The target was a helix-turn-helix protein from Curtobacterium.

Target sequence: MSASTGELAAVGIDVGAQKPAVARALVCIEARYRGRLTEPEIAAASGYSKRGLQEAFQRDLGIPPSAVVRLLRLHRARTMILANPYQPVGTAAAASGIPHFGRFSGYYRAQYGETPSDTAHAARARLPV

Starting nanobody, numbered sequentially along the chain: EVQLVESGGGLVQPGRSLTLSCAASGLTISHRSGGWYRQAPGKQRELVAAITIRGTYYADSVKGRFTISRDNAKNSIYLQMNSLRPEDTALYYCAIGGIGNSSPTDESNYKYWGQGTQVTVSS

Here is the predicted structure of the unmutated complex.
């Protein structure tokens, strides 16, 4: 319960406002997005069929389960880059469940308006020496 | 950092039109609720229009005259204001909320706010 309020809220998803089955799916995603996570696994954790999961997310959130996974991965990667901006940004991506940096950089830029490297460079400039 | 920048306000005569724009940076707004609020001097801030995954909402005082819209390519929301009246005079704020099914009229849904743009309707 406690883990489900921080990361999902940070990406704009209020779990407490969701119907129980959608909330269970979201909690599953938040707990497991850093590793390999399949739609059947999310559906099983929530009590949905695979099709039911897609329909419920479209109806109640307007985005598919894969988009929620991506939002959490991007957010974690950004948090890790801001916390340690001298590490390679690919390290933060991999730790967040993102195996392919090229697609990560594109999604990250679309979400944040800058590249992961841009985030790291700006963060280095703001750190106390 | 998330920024919302409103533009398009000004002084206009009654009966004229204005288009307000709100450009967002620092996050993608396409799946989030968006709203326009207004506050006249000495009054409480009120929701004017909202756009969510469920559709649009308008305050009764502006229905048929105002239209909210979204342009995802520009990461922006707009308020087209037609047939303006002196009582529409206010500071207009853009607001962006969460993803998913939220009440469009619940002000607590909106986590990000602009600084506001003034609309004055006067002869």
């Amino acid at each position: 319960m406690s883990a489900s309020t921080g990361e999902l809220a940070a990406v704009g998803i209020d779990v407490g406002a969701q119907k129980p089955a959608v909330a269970r799916a979201l909690v599953c995603i938040e707990a497991r997005y850093r590793g390999r996570l399949t739609e059947p696994e999310i559906a099983a954790a929530s009590g949905y069929s695979k099709r039911g999961l897609q329909e419920a997310f479209q109806r109640d959130l307007g985005i598919p389960p894969s988009a929620v996974v991506r939002l959490l991965r991007l957010h974690r990667a950004r948090t890790m880059i801001l916390a340690n901006p001298y590490q390679p940004v690919g390290t933060a991506a991999a730790a967040s469940g993102i195996p392919h940096f090229g697609r990560f950089s594109g999604y990250y830029r679309a979400q944040y308006g800058e590249t992961p490297s841009d985030t790291a460079h700006a963060a280095r400039a703001r750190l106390p020496v | 950092e998330v920024q919302l920048v409103e533009s398009g306000g000004g002084l206009v005569q009654p009966g004229r039109s204005l288009t307000l724009s709100c450009a967002a940076s620092g996050l993608t707004i396409s799946h989030r609720s968006g709203g326009w609020y207004r506050q006249a001097p000495g009054k409480q801030r009120e929701l004017v229009a909202a756009i969510t995954i469920r559709g649009t909402y308008y305050a009764d005082s502006v229905k048929g005259r105002f239209t909210i819209s979204r342009d995802n390519a520009k990461n922006s929301i707009y308020l087209q204001m037609n047939s303006l009246r002196p009582e529409d005079t206010a500071l207009y704020y853009c607001a962006i909320g969460g993803i998913g099914n939220s009440s469009p009229t619940d002000e607590s849904n909106y986590k990000y706010w602009g600084q506001g743009t003034q609309v004055t309707v006067s002869s």

None of these nanobodies was made or assayed, so every structure and binding effect here is a computed prediction.

## Arg54His

Our first mutant, Arg54His in the nanobody's CDR2 loop, was predicted to be neutral. The arginine had only grazed the target's Arg59 and Asp60, and histidine did the same. Elsewhere, the binder's Ile99 picked up packing against target Gly12, to no evident advantage. The starting design remained our template, the best design so far and the basis for the next swap.

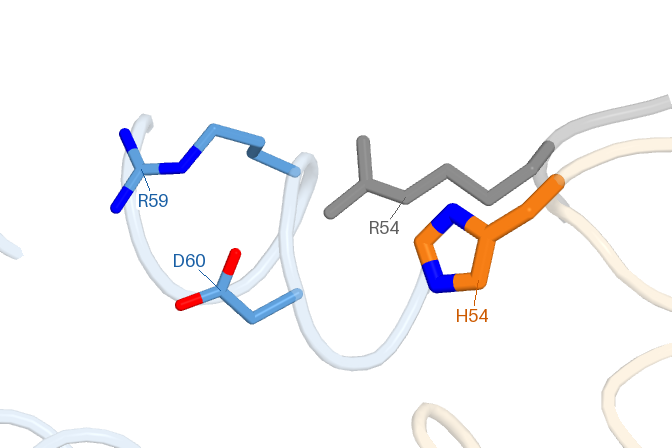
Arg54His beside target Arg59 and Asp60, with the old side chain in gray, the new one in orange and target residues in blue. Here and below, any dashes link polar atoms that lie close in one sampled model; the text goes by what most predictions agree on, which may be fewer bonds.

## Ile99Val

Over in CDR3, Ile99Val was predicted to diminish binding sharply. Isoleucine had rested against the target's Ile13 and Ile63 while its backbone hydrogen-bonded to that of Gly12. With valine, the nanobody could not be placed reliably on the target. Valine is just one carbon smaller, which suggested that reach into this hydrophobic patch mattered.

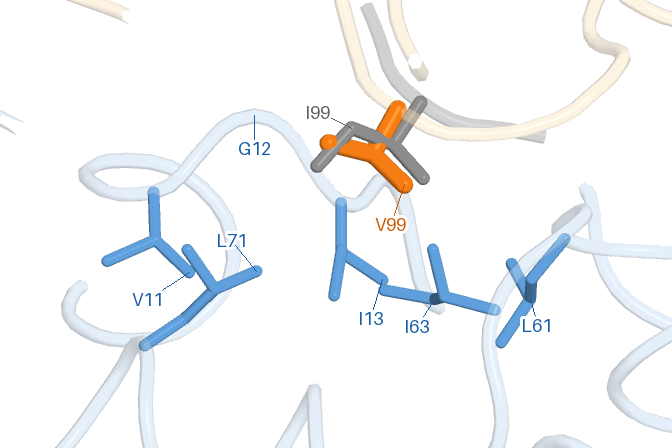
Ile99Val among target residues including Gly12, Ile13 and Ile63.

## Gly100Ala

Next door, Gly100Ala gave a much lower predicted affinity. Glycine had made only glancing contact with target Asp60 and Leu61, and the mutant yielded no trustworthy complex. Perhaps there was no room for even a methyl group, or the loop needed a backbone shape that only glycine adopts easily.

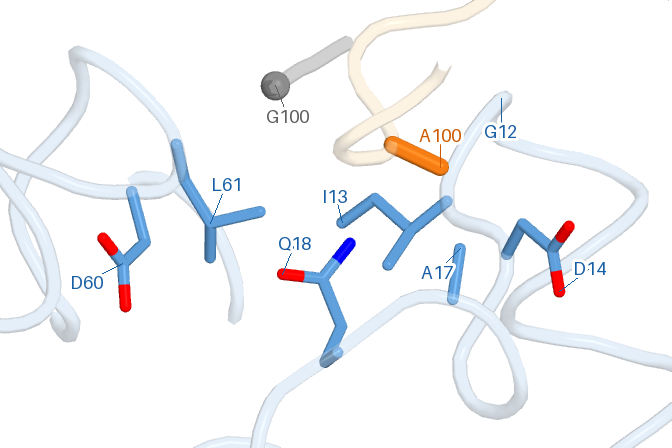
Gly100Ala laid onto the template's pose, near target residues including Gly12, Asp60 and Leu61.

## Arg54Gln

Back in CDR2, Arg54Gln was predicted to be deleterious. The template's arginine merely brushed target Arg59 and Asp60, yet with glutamine the binding arrangement became uncertain. Such light contacts did not explain why histidine was tolerated and glutamine was not.

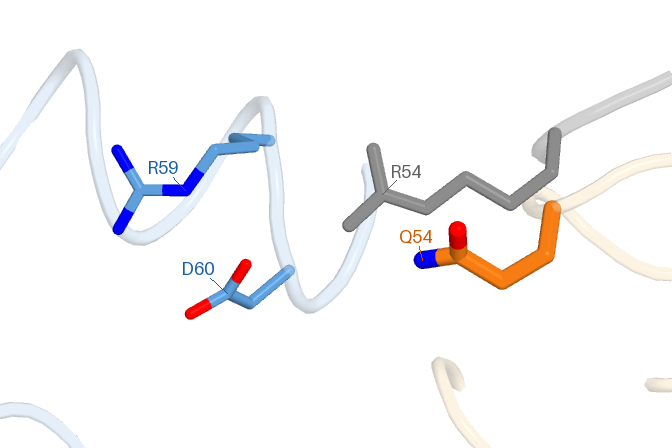
Arg54Gln next to the target's Arg59 and Asp60.

## Leu27Asp

In CDR1, the swap Leu27Asp lowered predicted affinity. Leucine had lain at the fringe of target Gln111, and the mutant had no dependable placement. With so little direct contact at stake, the cost may have come from putting a charge where a hydrophobic side chain helped support the loop.

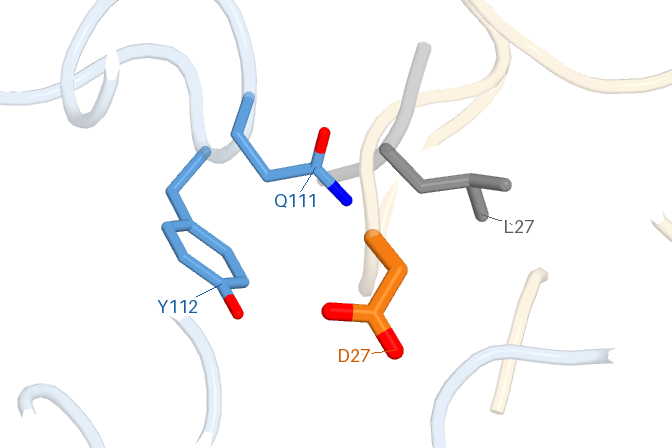
Leu27Asp with target Gln111 and Tyr112.

## Ile99Thr

The CDR3 mutant Ile99Thr was predicted to be strongly deleterious. Where isoleucine had nestled against target Ile13 and Ile63, threonine left no convincing model of the complex. It branches as isoleucine does, but is shorter and carries a hydroxyl, so it probably offered this greasy surface too little nonpolar bulk.

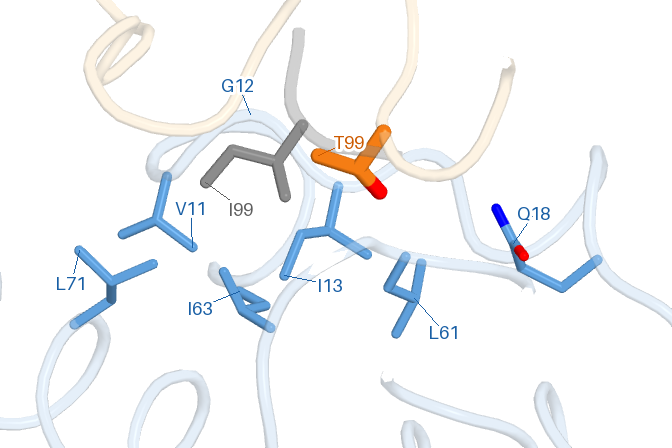
Ile99Thr amid target residues including Ile13, Leu61 and Ile63.

## Gly100Tyr

Predicted affinity fell steeply with Gly100Tyr in CDR3. An aromatic ring now stood where glycine had skimmed target Asp60 and Leu61, and no clear binding mode emerged. As with alanine, crowding or a strained loop was a plausible cause.

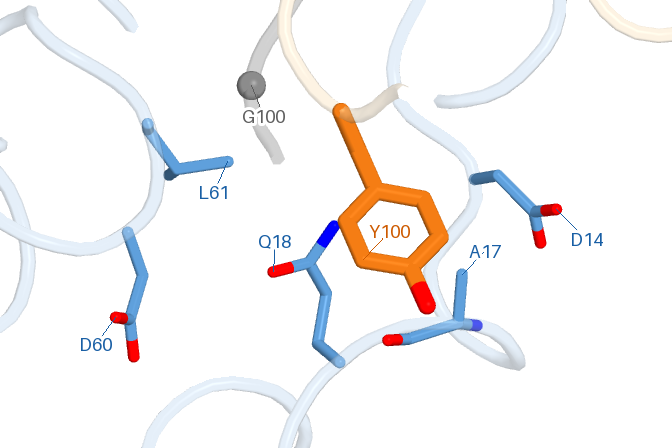
Gly100Tyr superimposed on the template's pose, with target Asp14, Ala17, Gln18, Asp60 and Leu61.

## Ile53Tyr

Ile53Tyr, in CDR2, was predicted to diminish binding. Isoleucine had leaned on target Leu61 and Gly62, where a helix gives way to a loop. The tyrosine mutant could not be positioned with confidence, possibly because its long, flat side chain fitted this spot less well than a compact aliphatic one.

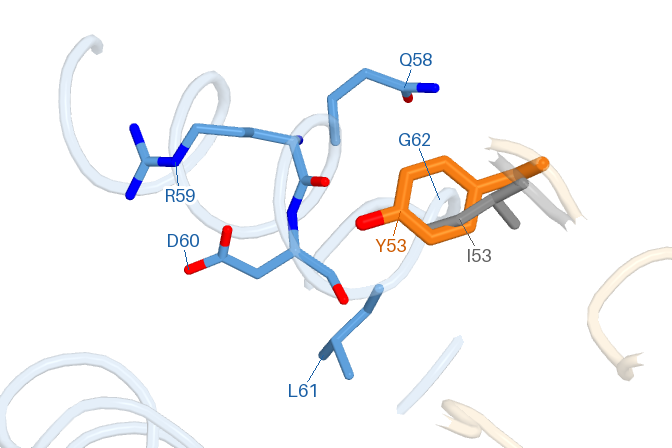
Ile53Tyr laid onto the template's pose, alongside the target stretch from Gln58 to Gly62.

## Arg54Thr

With Arg54Thr in CDR2, predicted affinity was far lower. Arginine's faint contact with target Arg59 and Asp60 offered little explanation, and the mutant gave no reliable complex to inspect. Unlike arginine, histidine and glutamine, threonine branches right beside the backbone, which might have made it especially awkward for this loop.

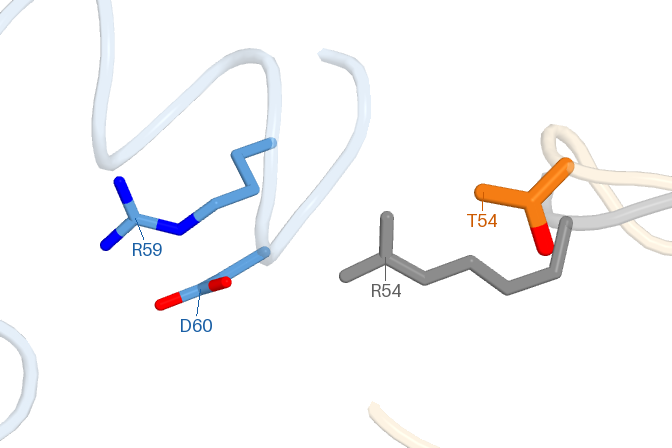
Arg54Thr overlaid on the template's pose, by target Arg59 and Asp60.

## Gly100Met

The CDR3 swap Gly100Met was predicted to diminish binding greatly. Glycine's slight touch on target Asp60 and Leu61 gave way to an ill-defined complex. Small, aromatic and flexible side chains had now fared alike, suggesting that the trouble lay in having a side chain at all.

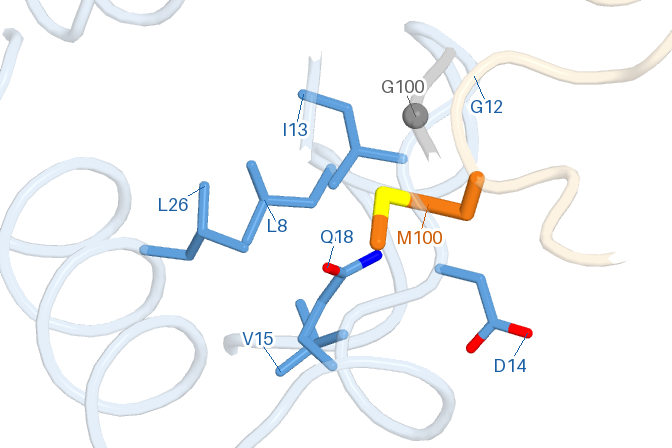
Gly100Met placed on the template's pose, among target residues including Gly12, Ile13, Val15 and Gln18.

## Lys111Arg

Toward the end of CDR3, Lys111Arg left predicted affinity essentially unchanged. The binder's lysine had made no lasting contact with the target, whereas arginine formed a hydrogen bond to the backbone of target Ala9. A bond like this may gain little over the bonds to water that it replaces. The template kept its lysine.

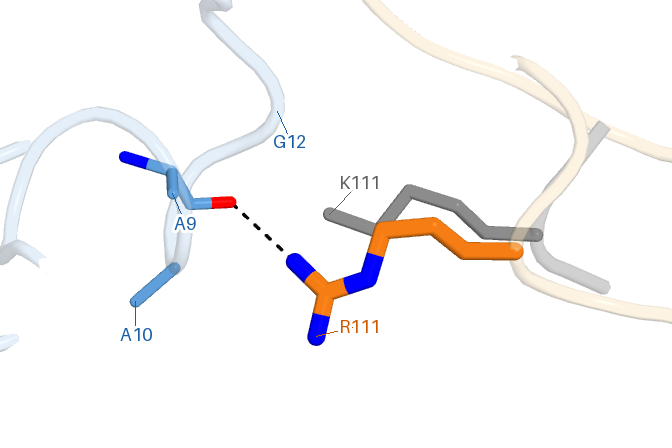
Lys111Arg near the target's Ala9, Ala10 and Gly12.

## Ile99His

Ile99His, again in CDR3, came with a large drop in predicted affinity. Isoleucine's packing against target Ile13 and Ile63 had no counterpart we could examine, since the mutant's placement was unreliable. Histidine's small, polar ring was probably a poor partner for those hydrocarbon side chains.

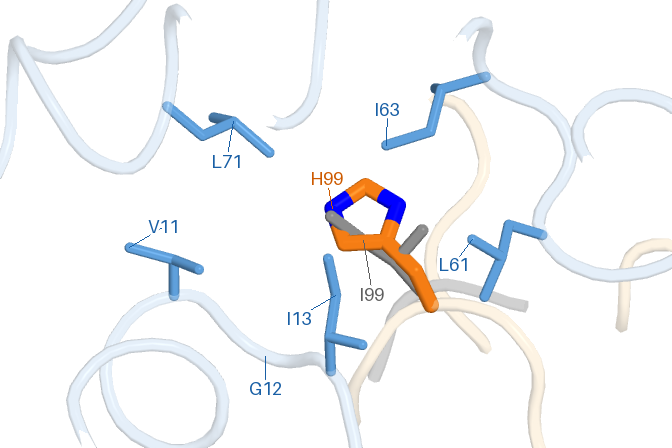
Ile99His facing target residues including Ile13, Ile63 and Leu71.

## Gly26Leu

The CDR1 swap Gly26Leu was predicted to boost binding. Glycine had scarcely reached target Gln111 and Tyr112, while leucine settled against Glu114 in a target loop. Glutamate has a nonpolar stem beneath its charged tip, and covering that stem may have supplied the gain. This mutant became the template.

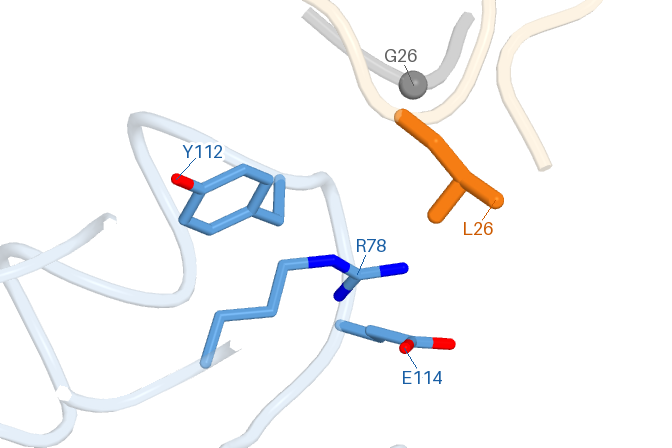
Gly26Leu with target Arg78, Tyr112 and Glu114.

## Ile99Tyr

On the template carrying Leu26, Ile99Tyr in CDR3 was predicted to be beneficial. In that template, isoleucine had contacted target Ile13, Leu61 and Ile63. Tyrosine kept the backbone hydrogen bond to target Gly12 and the packing against Ile13 and Ile63, gave up Leu61, and added packing against Gly12 and Leu71. Its large ring seemed to supply both reach and nonpolar surface, a combination that valine, threonine and histidine lacked.

Meanwhile, the side chain of the binder's Thr28 lost its hydrogen bonds to the backbone of target Ala110 and Gln111. The balance was still favorable, and Tyr99 joined Leu26 in the template.

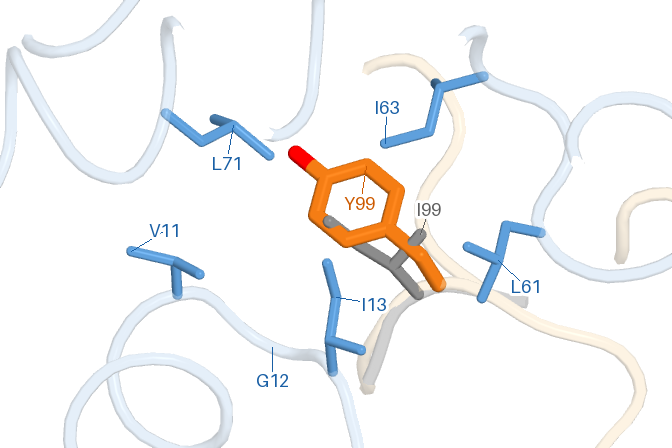
Ile99Tyr surrounded by target Val11, Gly12, Ile13, Leu61, Ile63 and Leu71.

## Thr28Ile

Predicted affinity was lower for Thr28Ile in CDR1. Threonine and isoleucine both lay against target Gln111 and shared a backbone hydrogen bond with it, so the contacts did not account for the difference. A small polar side chain may simply have suited this location better. Threonine stayed.

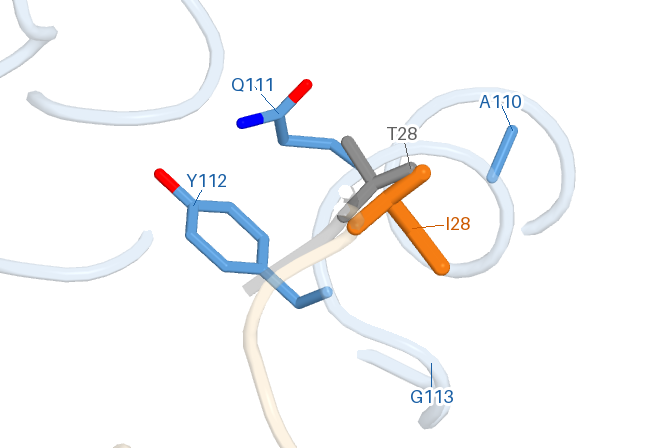
Thr28Ile beside target Ala110, Gln111, Tyr112 and Gly113.

## Tyr99Val

Shrinking the CDR3 residue with Tyr99Val was predicted to be highly deleterious. Tyrosine had spanned target Gly12, Ile13, Ile63 and Leu71, whereas valine again left the nanobody without a credible position. Whether it replaced isoleucine or tyrosine, valine appeared too short for this patch, and the template retained Tyr99.

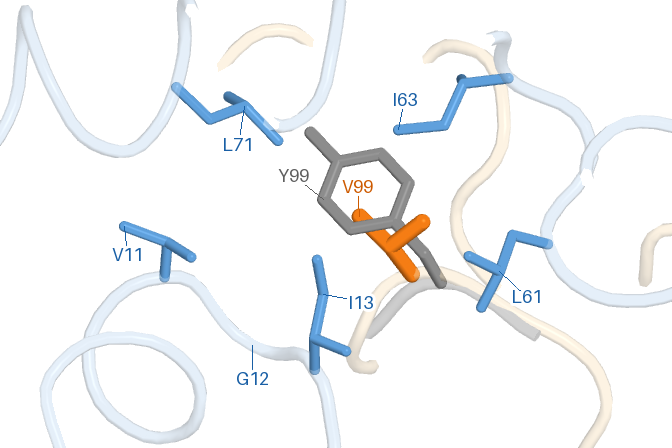
Tyr99Val with target residues including Gly12, Ile13, Ile63 and Leu71.

## Gly100Met beside Tyr99

Repeated on the template with Leu26 and Tyr99, Gly100Met was predicted to diminish binding severely. Glycine still only brushed target Asp60 and Leu61, and methionine once more produced no dependable complex. A new neighbor had apparently not relieved CDR3's need for glycine, and the swap was dropped.

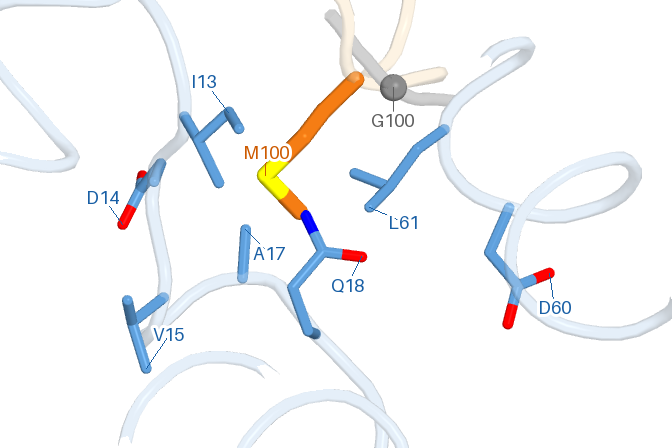
Gly100Met laid onto the updated template's pose, near target residues including Ile13, Gln18, Asp60 and Leu61.

## The final design and what this target wanted

The best design in the series carried Gly26Leu and Ile99Tyr. Its predicted affinity was far higher than that of the starting nanobody, although confidence in the modelled interface was only moderate.

Final sequence: EVQLVESGGGLVQPGRSLTLSCAASLLTISHRSGGWYRQAPGKQRELVAAITIRGTYYADSVKGRFTISRDNAKNSIYLQMNSLRPEDTALYYCAIGGYGNSSPTDESNYKYWGQGTQVTVSS

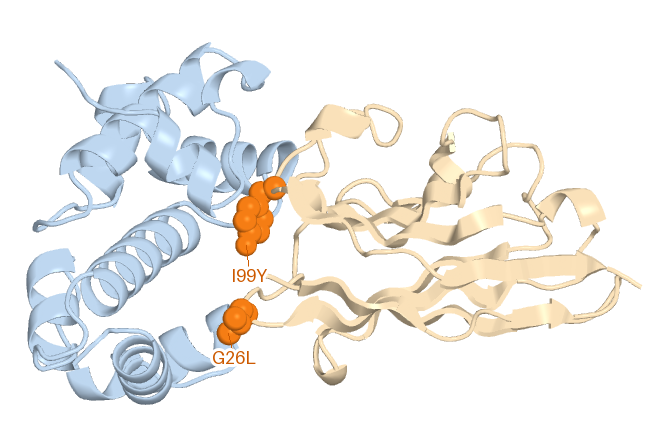
The whole final complex, with the target in pale blue, the binder in pale orange and the side chains from Gly26Leu and Ile99Tyr as orange spheres.

So what did this target want from a binder? The predictions favored a large, mostly nonpolar side chain at binder position 99, covering the patch around target Ile13 and Ile63 while its backbone paired with Gly12. Tyrosine, which also reached target Leu71, did best, followed by isoleucine. They also favored glycine at binder position 100, leucine over glycine at 26 against target Glu114, threonine over isoleucine at 28 against target Gln111, and isoleucine over tyrosine at 53, which ended up against target Asp60 and Leu61.

The rest of the interface came from residues that were never varied. The binder's His31 rested on target Ile63, while its Arg32 and Asn101 hydrogen-bonded to the backbone of target Val11 and Asp60, respectively. Overall, the modelled grip combined side-chain packing with hydrogen bonds to the target's main chain.

As for what to avoid in the binder, the predictions went against valine, threonine and histidine at 99, every side chain tried at 100, and aspartate in place of Leu27. Position 54 accepted arginine or histidine, but disfavored glutamine and especially threonine. Positions 27, 54 and 100 hardly touched the target and were still sensitive to swaps, while a new hydrogen bond from binder position 111 brought no predicted gain, so contacts alone were an incomplete guide to which residues mattered.